Designing a minibinder against a Streptomyces HSP90-like ATPase domain protein

The target is a histidine kinase/HSP90-like ATPase domain-containing protein from Streptomyces.

Target sequence: MLLRTEFDAGGLPLLRSLVEEVGLRTGLAGAVRGALVQAVAEIAADAVEHGSGAGTVGIRSLDGALCCEVTEHGPGATAERSAGLGPRLAEALVTAPGAGGGRVRVHGTARGTSTTLSVPLPASATAPPATAPPAR

Starting binder: MEKIVEKKLKKLGKKFYKQKVYFQDPDGKDMYVEAYYSEEKNLVLLVFKDEKGKLLEYREYNIKELLQ

Co-folded model of the target and the binder:
Amino acid sequence: MLLRTEFDAGGLPLLRSLVEEVGLRTGLAGAVRGALVQAVAEIAADAVEHGSGAGTVGIRSLDGALCCEVTEHGPGATAERSAGLGPRLAEALVTAPGAGGGRVRVHGTARGTSTTLSVPLPASATAPPATAPPAR
Amino acid sequence: MEKIVEKKLKKLGKKFYKQKVYFQDPDGKDMYVEAYYSEEKNLVLLVFKDEKGKLLEYREYNIKELLQ
């Protein structure tokens, strides 16, 4: 588990910063990292605005991908949760050209809504230093 | 680095969110982030520490820059 943290409306900027750090430390290319950060932010903001108002983010690496799970807590989170745009925006972000070919899924349970997304990790050697020019 | 972090913490003022977050480096090393957020100052400060509380590094974000 690379990151596990709770969030609420007041903590969304902390969450964005923590996801950014996971992306940097795992060597995600800038476009993939940006897509990941924004996608998680959209899902979390959706949980705050249209869901229970709080939740948990867990990030792990699995089978060559970063897998993020955003879980919102709440009673009866299944049926009447409004159709927020967060998961749709997150899917658009991680499936966009240049974003690495990610995936998003939403799963409702009796205990709450779980949204999972993944982006591929770089399969090659360590990413070049941030100050290095592009490979020539 | 510890004195710089102390200065950064003073800049947050008295009204801020504080959270201790589990974080693991991709190499499997456990660490903790003492995360601070001041809505008034538009600042996030992440202070990375090892399991024994040794300061490893810090990161500072301006909220307006994060939204870009």
């Amino acid at each position: 588990m690379l990151l596990r943290t709770e969030f609420d409306a007041g903590g969304l900027p902390l969450l964005r910063s923590l996801v950014e750090e996971v992306g940097l430390r795992t060597g995600l290319a800038g476009a993939v990292r940006g897509a990941l950060v924004q996608a998680v932010a959209e899902i979390a903001a959706d949980a705050v605005e249209h869901g229970s108002g709080a939740g948990t983010v867990g990030i792990r690496s699995l089978d060559g991908a970063l897998c993020c799970e955003v879980t919102e807590h709440g009673p009866g989170a299944t049926a009447e949760r409004s159709a927020g745009l967060g998961p749709r925006l997150a899917e658009a972000l991680v499936t966009a050209p240049g974003a690495g070919g990610g995936r998003v899924r939403v799963h409702g349970t009796a205990r709450g809504t779980s949204t999972t997304l993944s982006v591929p990790l770089p399969a090659s050697a360590t990413a070049p230093p941030a100050t290095a020019p592009p490979a020539r | 680095m510890e004195k710089i972090v102390e200065k950064k913490l003073k800049k947050l003022g008295k009204k801020f969110y504080k959270q201790k977050v589990y974080f693991q480096d991709p190499d499997g090393k456990d660490m903790y982030v003492e995360a601070y957020y001041s809505e008034e100052k538009n600042l996030v400060l992440l202070v990375f520490k090892d399991e024994k509380g040794k300061l490893l590094e810090y990161r500072e974000y301006n909220i307006k820059e994060l939204l870009q």

All structures and binding effects described here are computed predictions, not experimental measurements.

The first design changes the binder by P26→M and F48→Y, and is predicted to bind about as tightly as the start. The tyrosine keeps the ring against the target's E21 and R25 and adds a hydrogen bond to E21. In the loop, methionine trades target R25 for L2, while binder D25 loses its salt bridge to R25. Gains and losses may cancel, and the start remains the current lead.

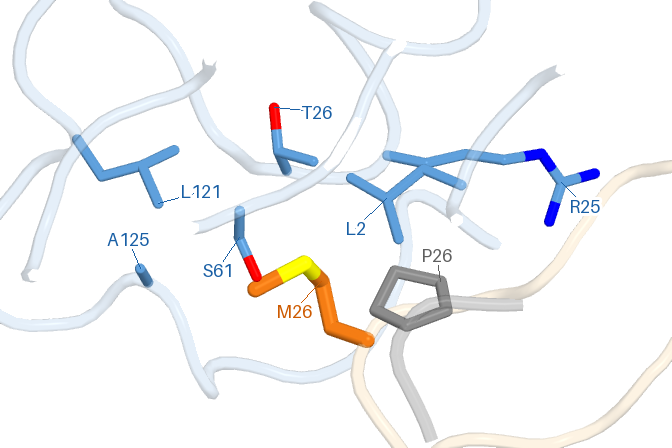
P26→M near target L2, R25 and T26, with the old side chain gray, the new one orange and target residues blue. Each close-up shows one of several predicted models, with close polar atoms joined by dashes; some don't hold up in repeat predictions, and the text doesn't count them.

V21→A and F23→M, both in the binder's first strand, give a design predicted to bind more tightly. Alanine still touches target T5 and L18. Methionine keeps target E21 and V22, reaches L3 and leaves R25, which binder M31 now meets. A flexible chain may fit between the target's strand and helix better than a rigid ring. This becomes the current lead.

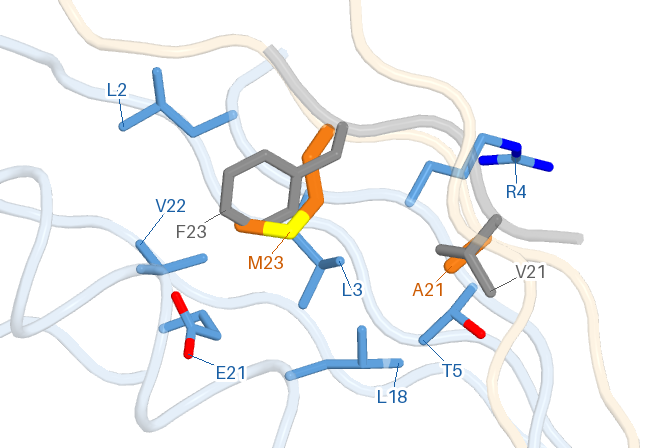
F23→M and V21→A with target L3, T5, L18, E21 and V22.

With E57→D and Y61→H in the fourth strand, predicted binding is essentially unchanged. The shorter acid still pairs with target R25. Histidine gives up target E20 and a hydrogen bond to E21, but bonds to S17, perhaps in compensation. Neither change is kept.

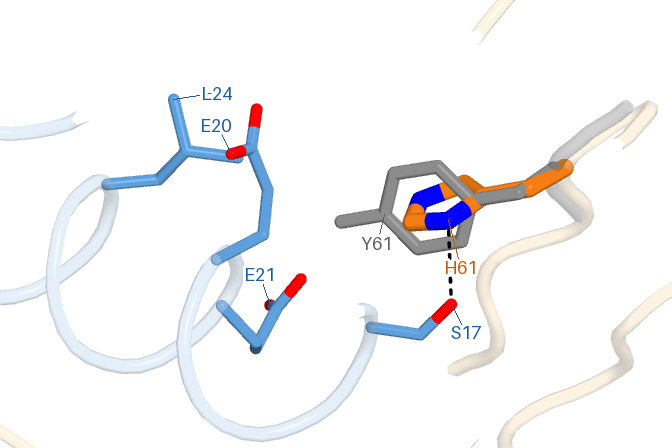
Y61→H with target S17, E20 and E21.

The next design combines Q19→K, M23→F, Y61→F and L67→M, and is predicted to bind more weakly. Lysine gains a salt bridge to target D8 but loses glutamine's hydrogen bonds to T5 and the E6 backbone. Binder F61 has no hydroxyl to offer target E21, F23 takes over R25 from binder M31, and M67 only grazes target R16. Lost hydrogen bonds are a plausible cost, though no single change can be blamed.

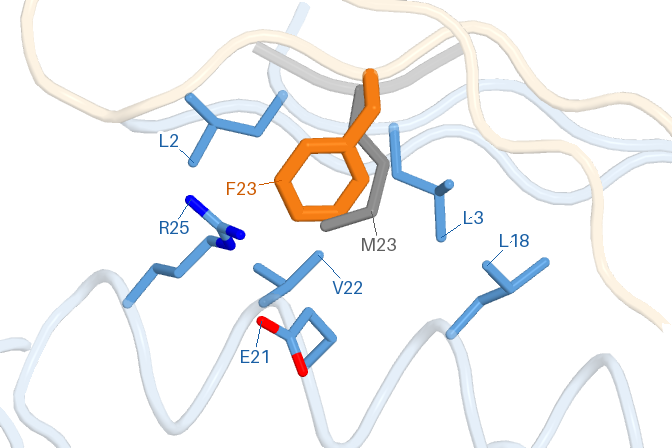
M23→F with target L3, E21, V22 and R25.

Y37→H and E57→K also weaken predicted binding. Histidine, in the second strand, keeps the contacts with target P13 and L14. The likelier cause is the lysine, which replaces a salt bridge to target R25 with two positive charges side by side.

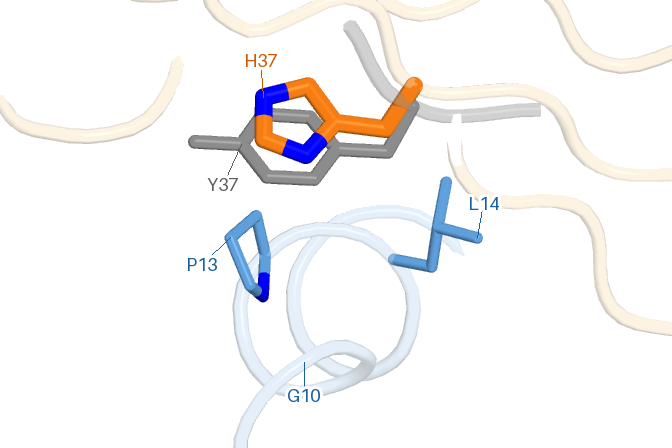
Y37→H with target G10, P13 and L14.

A design carrying M31→E and F48→Q is predicted to bind more weakly. Both new residues engage target R25, by a salt bridge and a hydrogen bond respectively. However, the arginine loses its packing against binder positions 26, 31 and 48, along with its salt bridge to binder E57. Arginine has a long hydrocarbon stem, and new polar partners apparently do not repay the loss of its nonpolar cover.

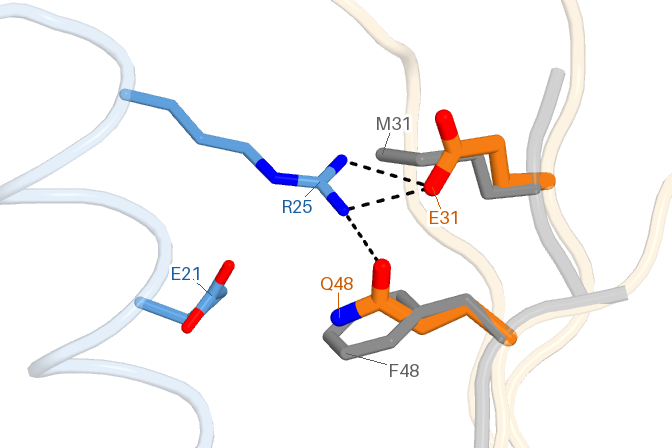
F48→Q and M31→E with target E21 and R25.

A21→V and Y22→H leave predicted binding about the same, and the current lead stays. Valine touches target T5 and L18 just as alanine does. Histidine lets go of target M1, whose backbone now bonds to binder Q24, and binder M23 loses target E21 and V22. That valine can return hints that the earlier gain owes more to M23 than to A21.

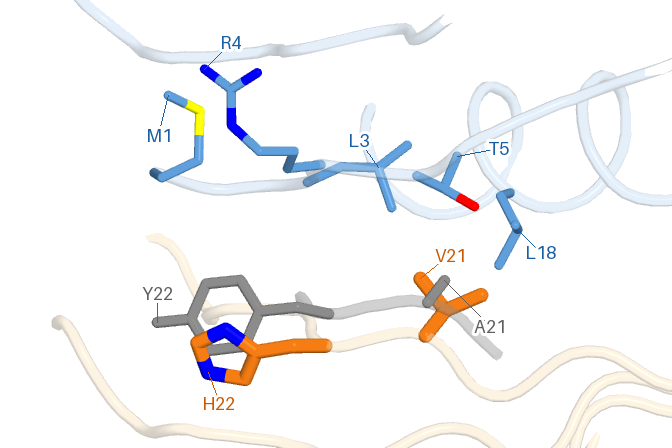
A21→V and Y22→H with target M1, R4, T5 and L18.

With Y37→L and V44→I, the binder is predicted to bind more tightly. Leucine covers target P13 and L14 as tyrosine did. In the third strand, valine touched only L14, whereas isoleucine also reaches target P13 and S17, and binder L66 settles against target R16. The two aliphatic chains probably fit this nonpolar end of the target helix more closely. Both pass into the current lead.

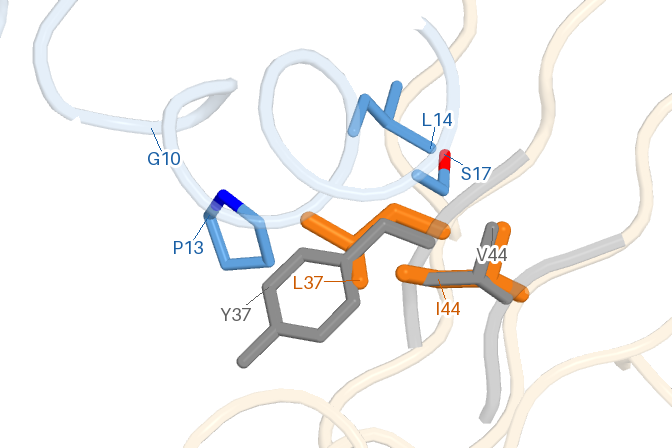
V44→I and Y37→L with target P13, L14 and S17.

K8→H, M23→F, L37→Y and E51→L together are predicted to make the binder bind more weakly. Positions 8 and 51 have no lasting contact with the target, and tyrosine touches the same residues as leucine. Phenylalanine again reaches target R25, which loses binder M31 and now lies near the positive charge of binder R59.

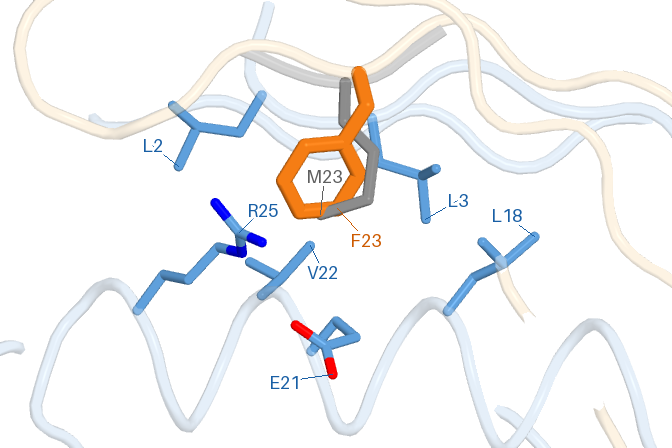
M23→F with target L3, L18, E21, V22 and R25.

Making only M23→F and L37→Y likewise gives weaker predicted binding, so the changes at 8 and 51 are not needed for a loss. The same rearrangement appears around target R25, and in both designs binder L66 stops packing against target R16. The pair M23 and L37 is favored over the aromatic pair, though their separate shares are unknown.

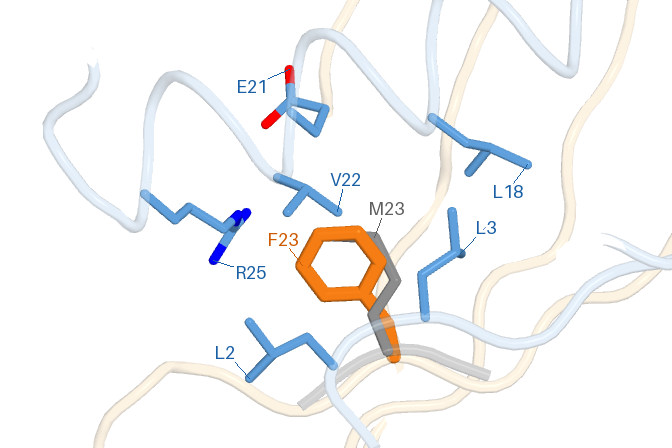
M23→F among target L2, L3, E21, V22 and R25.

Y22→S and R59→K make little difference to predicted binding and are not kept. Serine loses the ring's contacts with target M1 and R4, but the hydrogen bond to R4 survives, as it runs between backbones. Lysine preserves the salt bridge to target E21, suggesting that either positive residue serves here.

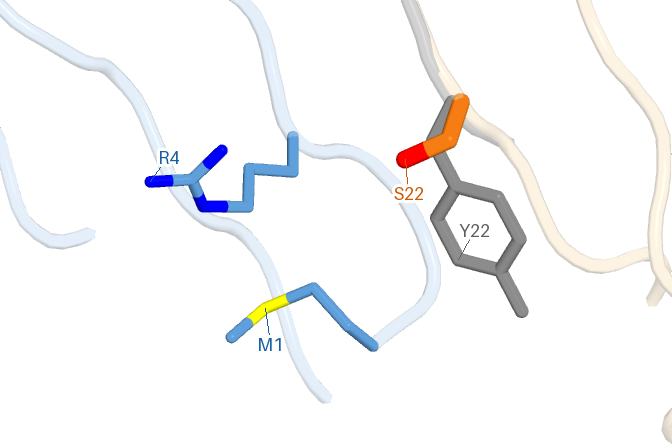
Y22→S with target M1 and R4.

The design with N62→K and I63→V is predicted to bind much like the current lead, which stays. Loop position 62 makes no stable target contact, and either side chain at 63, in the second helix, only brushes target P13.

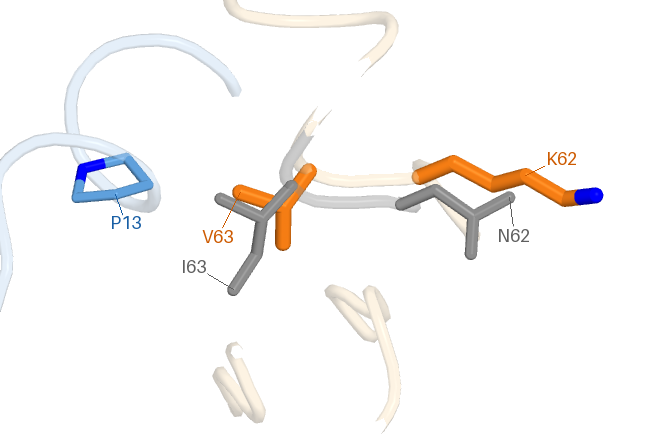
I63→V and N62→K with target P13.

Q24→Y and F48→R produce a design predicted to bind far more weakly. Tyrosine retains the backbone hydrogen bond to target L2 and adds packing against M1 and L2. Arginine removes the ring that lay against target E21 and R25 and sets a positive charge beside R25, which also loses binder P26. Repulsion combined with lost packing is the likely explanation.

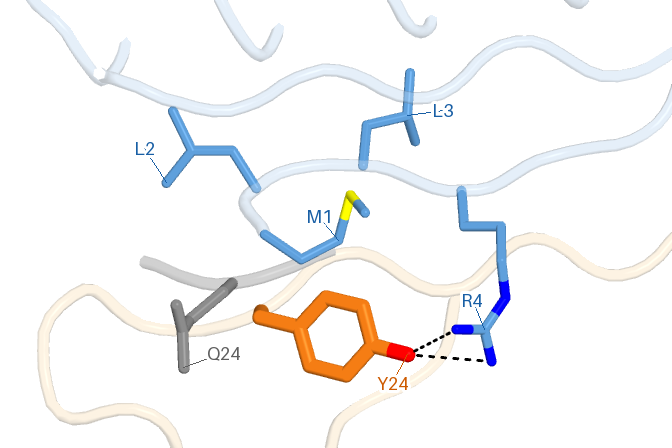
Q24→Y with target M1, L2, L3 and R4.

Combining Q19→Y, P26→E, I44→S and F48→Y weakens predicted binding. Each new residue makes a polar contact, with target D8, R25, S17 and E21 respectively. Against that, Q19's hydrogen bonds to target T5 and E6 disappear, serine cannot cover target P13 and L14, and binder Y17 loses target D8 and G10. The new bonds seem to be worth less than what they displace.

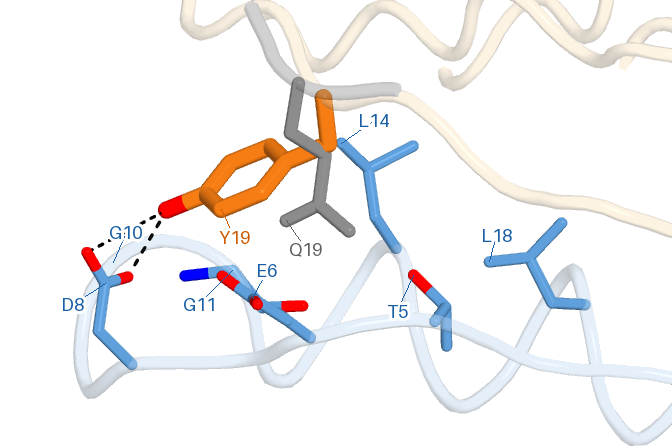
Q19→Y with target T5, E6, D8, G11 and L14.

A design with Y17→R, E39→Y, I63→V and L67→M is predicted to bind more tightly. In the first strand, arginine turns a hydrogen bond with target D8 into a salt bridge and bonds to the G10 backbone, while giving up G11 and L14. Loop position 39, previously without a steady partner, now also bonds to that backbone and rests on target P13. Binder V63 and M67 close in on P13 too. Those two appeared earlier in designs that did not improve, which points toward R17 and Y39 without isolating either. All four join the current lead.

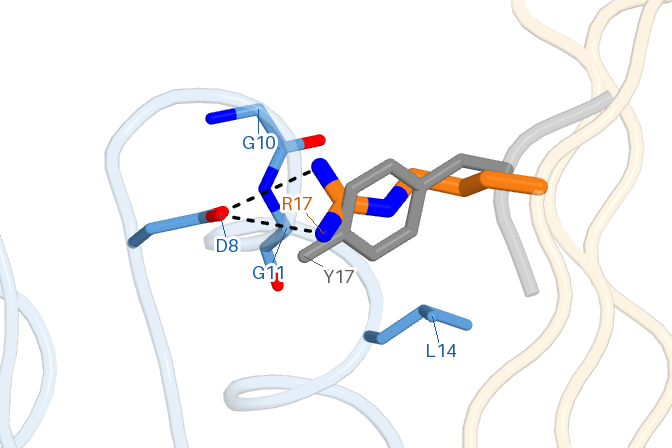
Y17→R with target D8, G10, G11 and L14.

After L46→F and F48→M in the third strand, the binder is predicted to bind more weakly. Phenylalanine touches target S17, L18 and E21 just as leucine does, so the contacts reveal no cost there. Methionine keeps target R25 but loses E21, suggesting that a ring at 48 spans the two better.

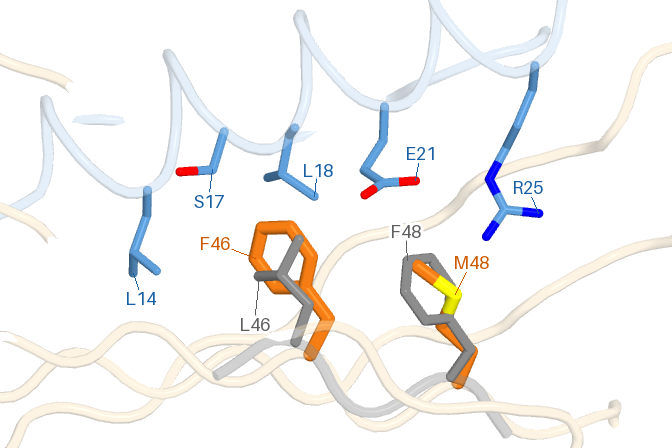
L46→F and F48→M with target S17, L18, E21 and R25.

Q24→T, Y39→L, I44→L and L66→Y give a design predicted to bind far more weakly. Leucine at 39 loses both the hydrogen bond to target G10 and the contact with P13, and binder R17 loses its own bond to G10. The other three changed positions keep their partners or gain some. Releasing the target's G10 loop may therefore be the main cost, although a poorer fit at 44 or 66 cannot be excluded.

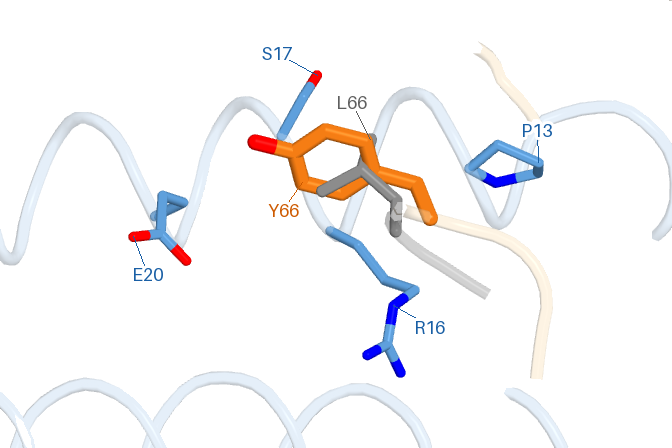
L66→Y with target P13, R16, S17 and E20.

With Y22→I, P26→A, A35→F and M67→Q, predicted binding is again much weaker. Isoleucine loses target M1, alanine loses R25 and T26, and glutamine scarcely reaches P13 and R16. Phenylalanine, in the second strand, extends from target L14 to L18, but binder A21 loses L18 and binder L46 loses target S17. The large ring may be wedging the surfaces apart.

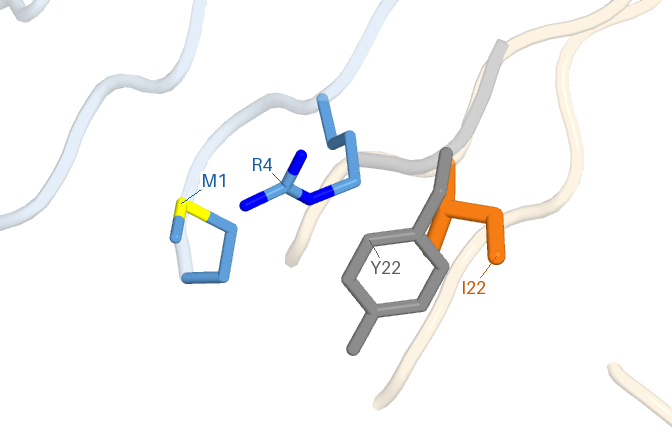
Y22→I with target M1 and R4.

The best design overall carries Y17→R, V21→A, F23→M, Y37→L, E39→Y, V44→I, I63→V and L67→M. It is predicted to bind far more tightly than the start, and its interface is modelled with confidence.

Final binder: MEKIVEKKLKKLGKKFRKQKAYMQDPDGKDMYVEAYLSYEKNLILLVFKDEKGKLLEYREYNVKELMQ

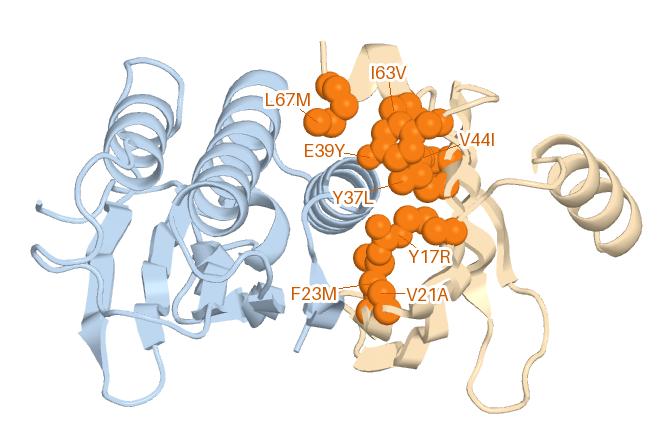
The final complex, with the target pale blue, the binder pale orange and side chains that differ from the start as orange spheres.

The predictions favor a binder whose first strand pairs with the target's strand, through backbone hydrogen bonds from positions 22 and 24 to target R4 and L2, with glutamine at 19 bonding to target T5 and E6. Around target D8 and G10, they favor arginine at 17 together with tyrosine at 39. Along the target helix they favor nonpolar side chains of modest size: the binder's M23, A35, L37, I44 and L46, with L66 and M67 near target R16. The target's E21 and R25 are best served by packing from binder P26, M31 and an aromatic ring at 48, bordered by an acid at 57, a positive residue at 59 and a hydrogen-bonding ring at 61.

The features to avoid, judging from designs that each carry several changes, are positive charge at 48 or 57 beside target R25, phenylalanine at 23, 35 or 46, loss of the hydrogen bonds made from 19 and 39, and polar contacts gained at the expense of nonpolar packing.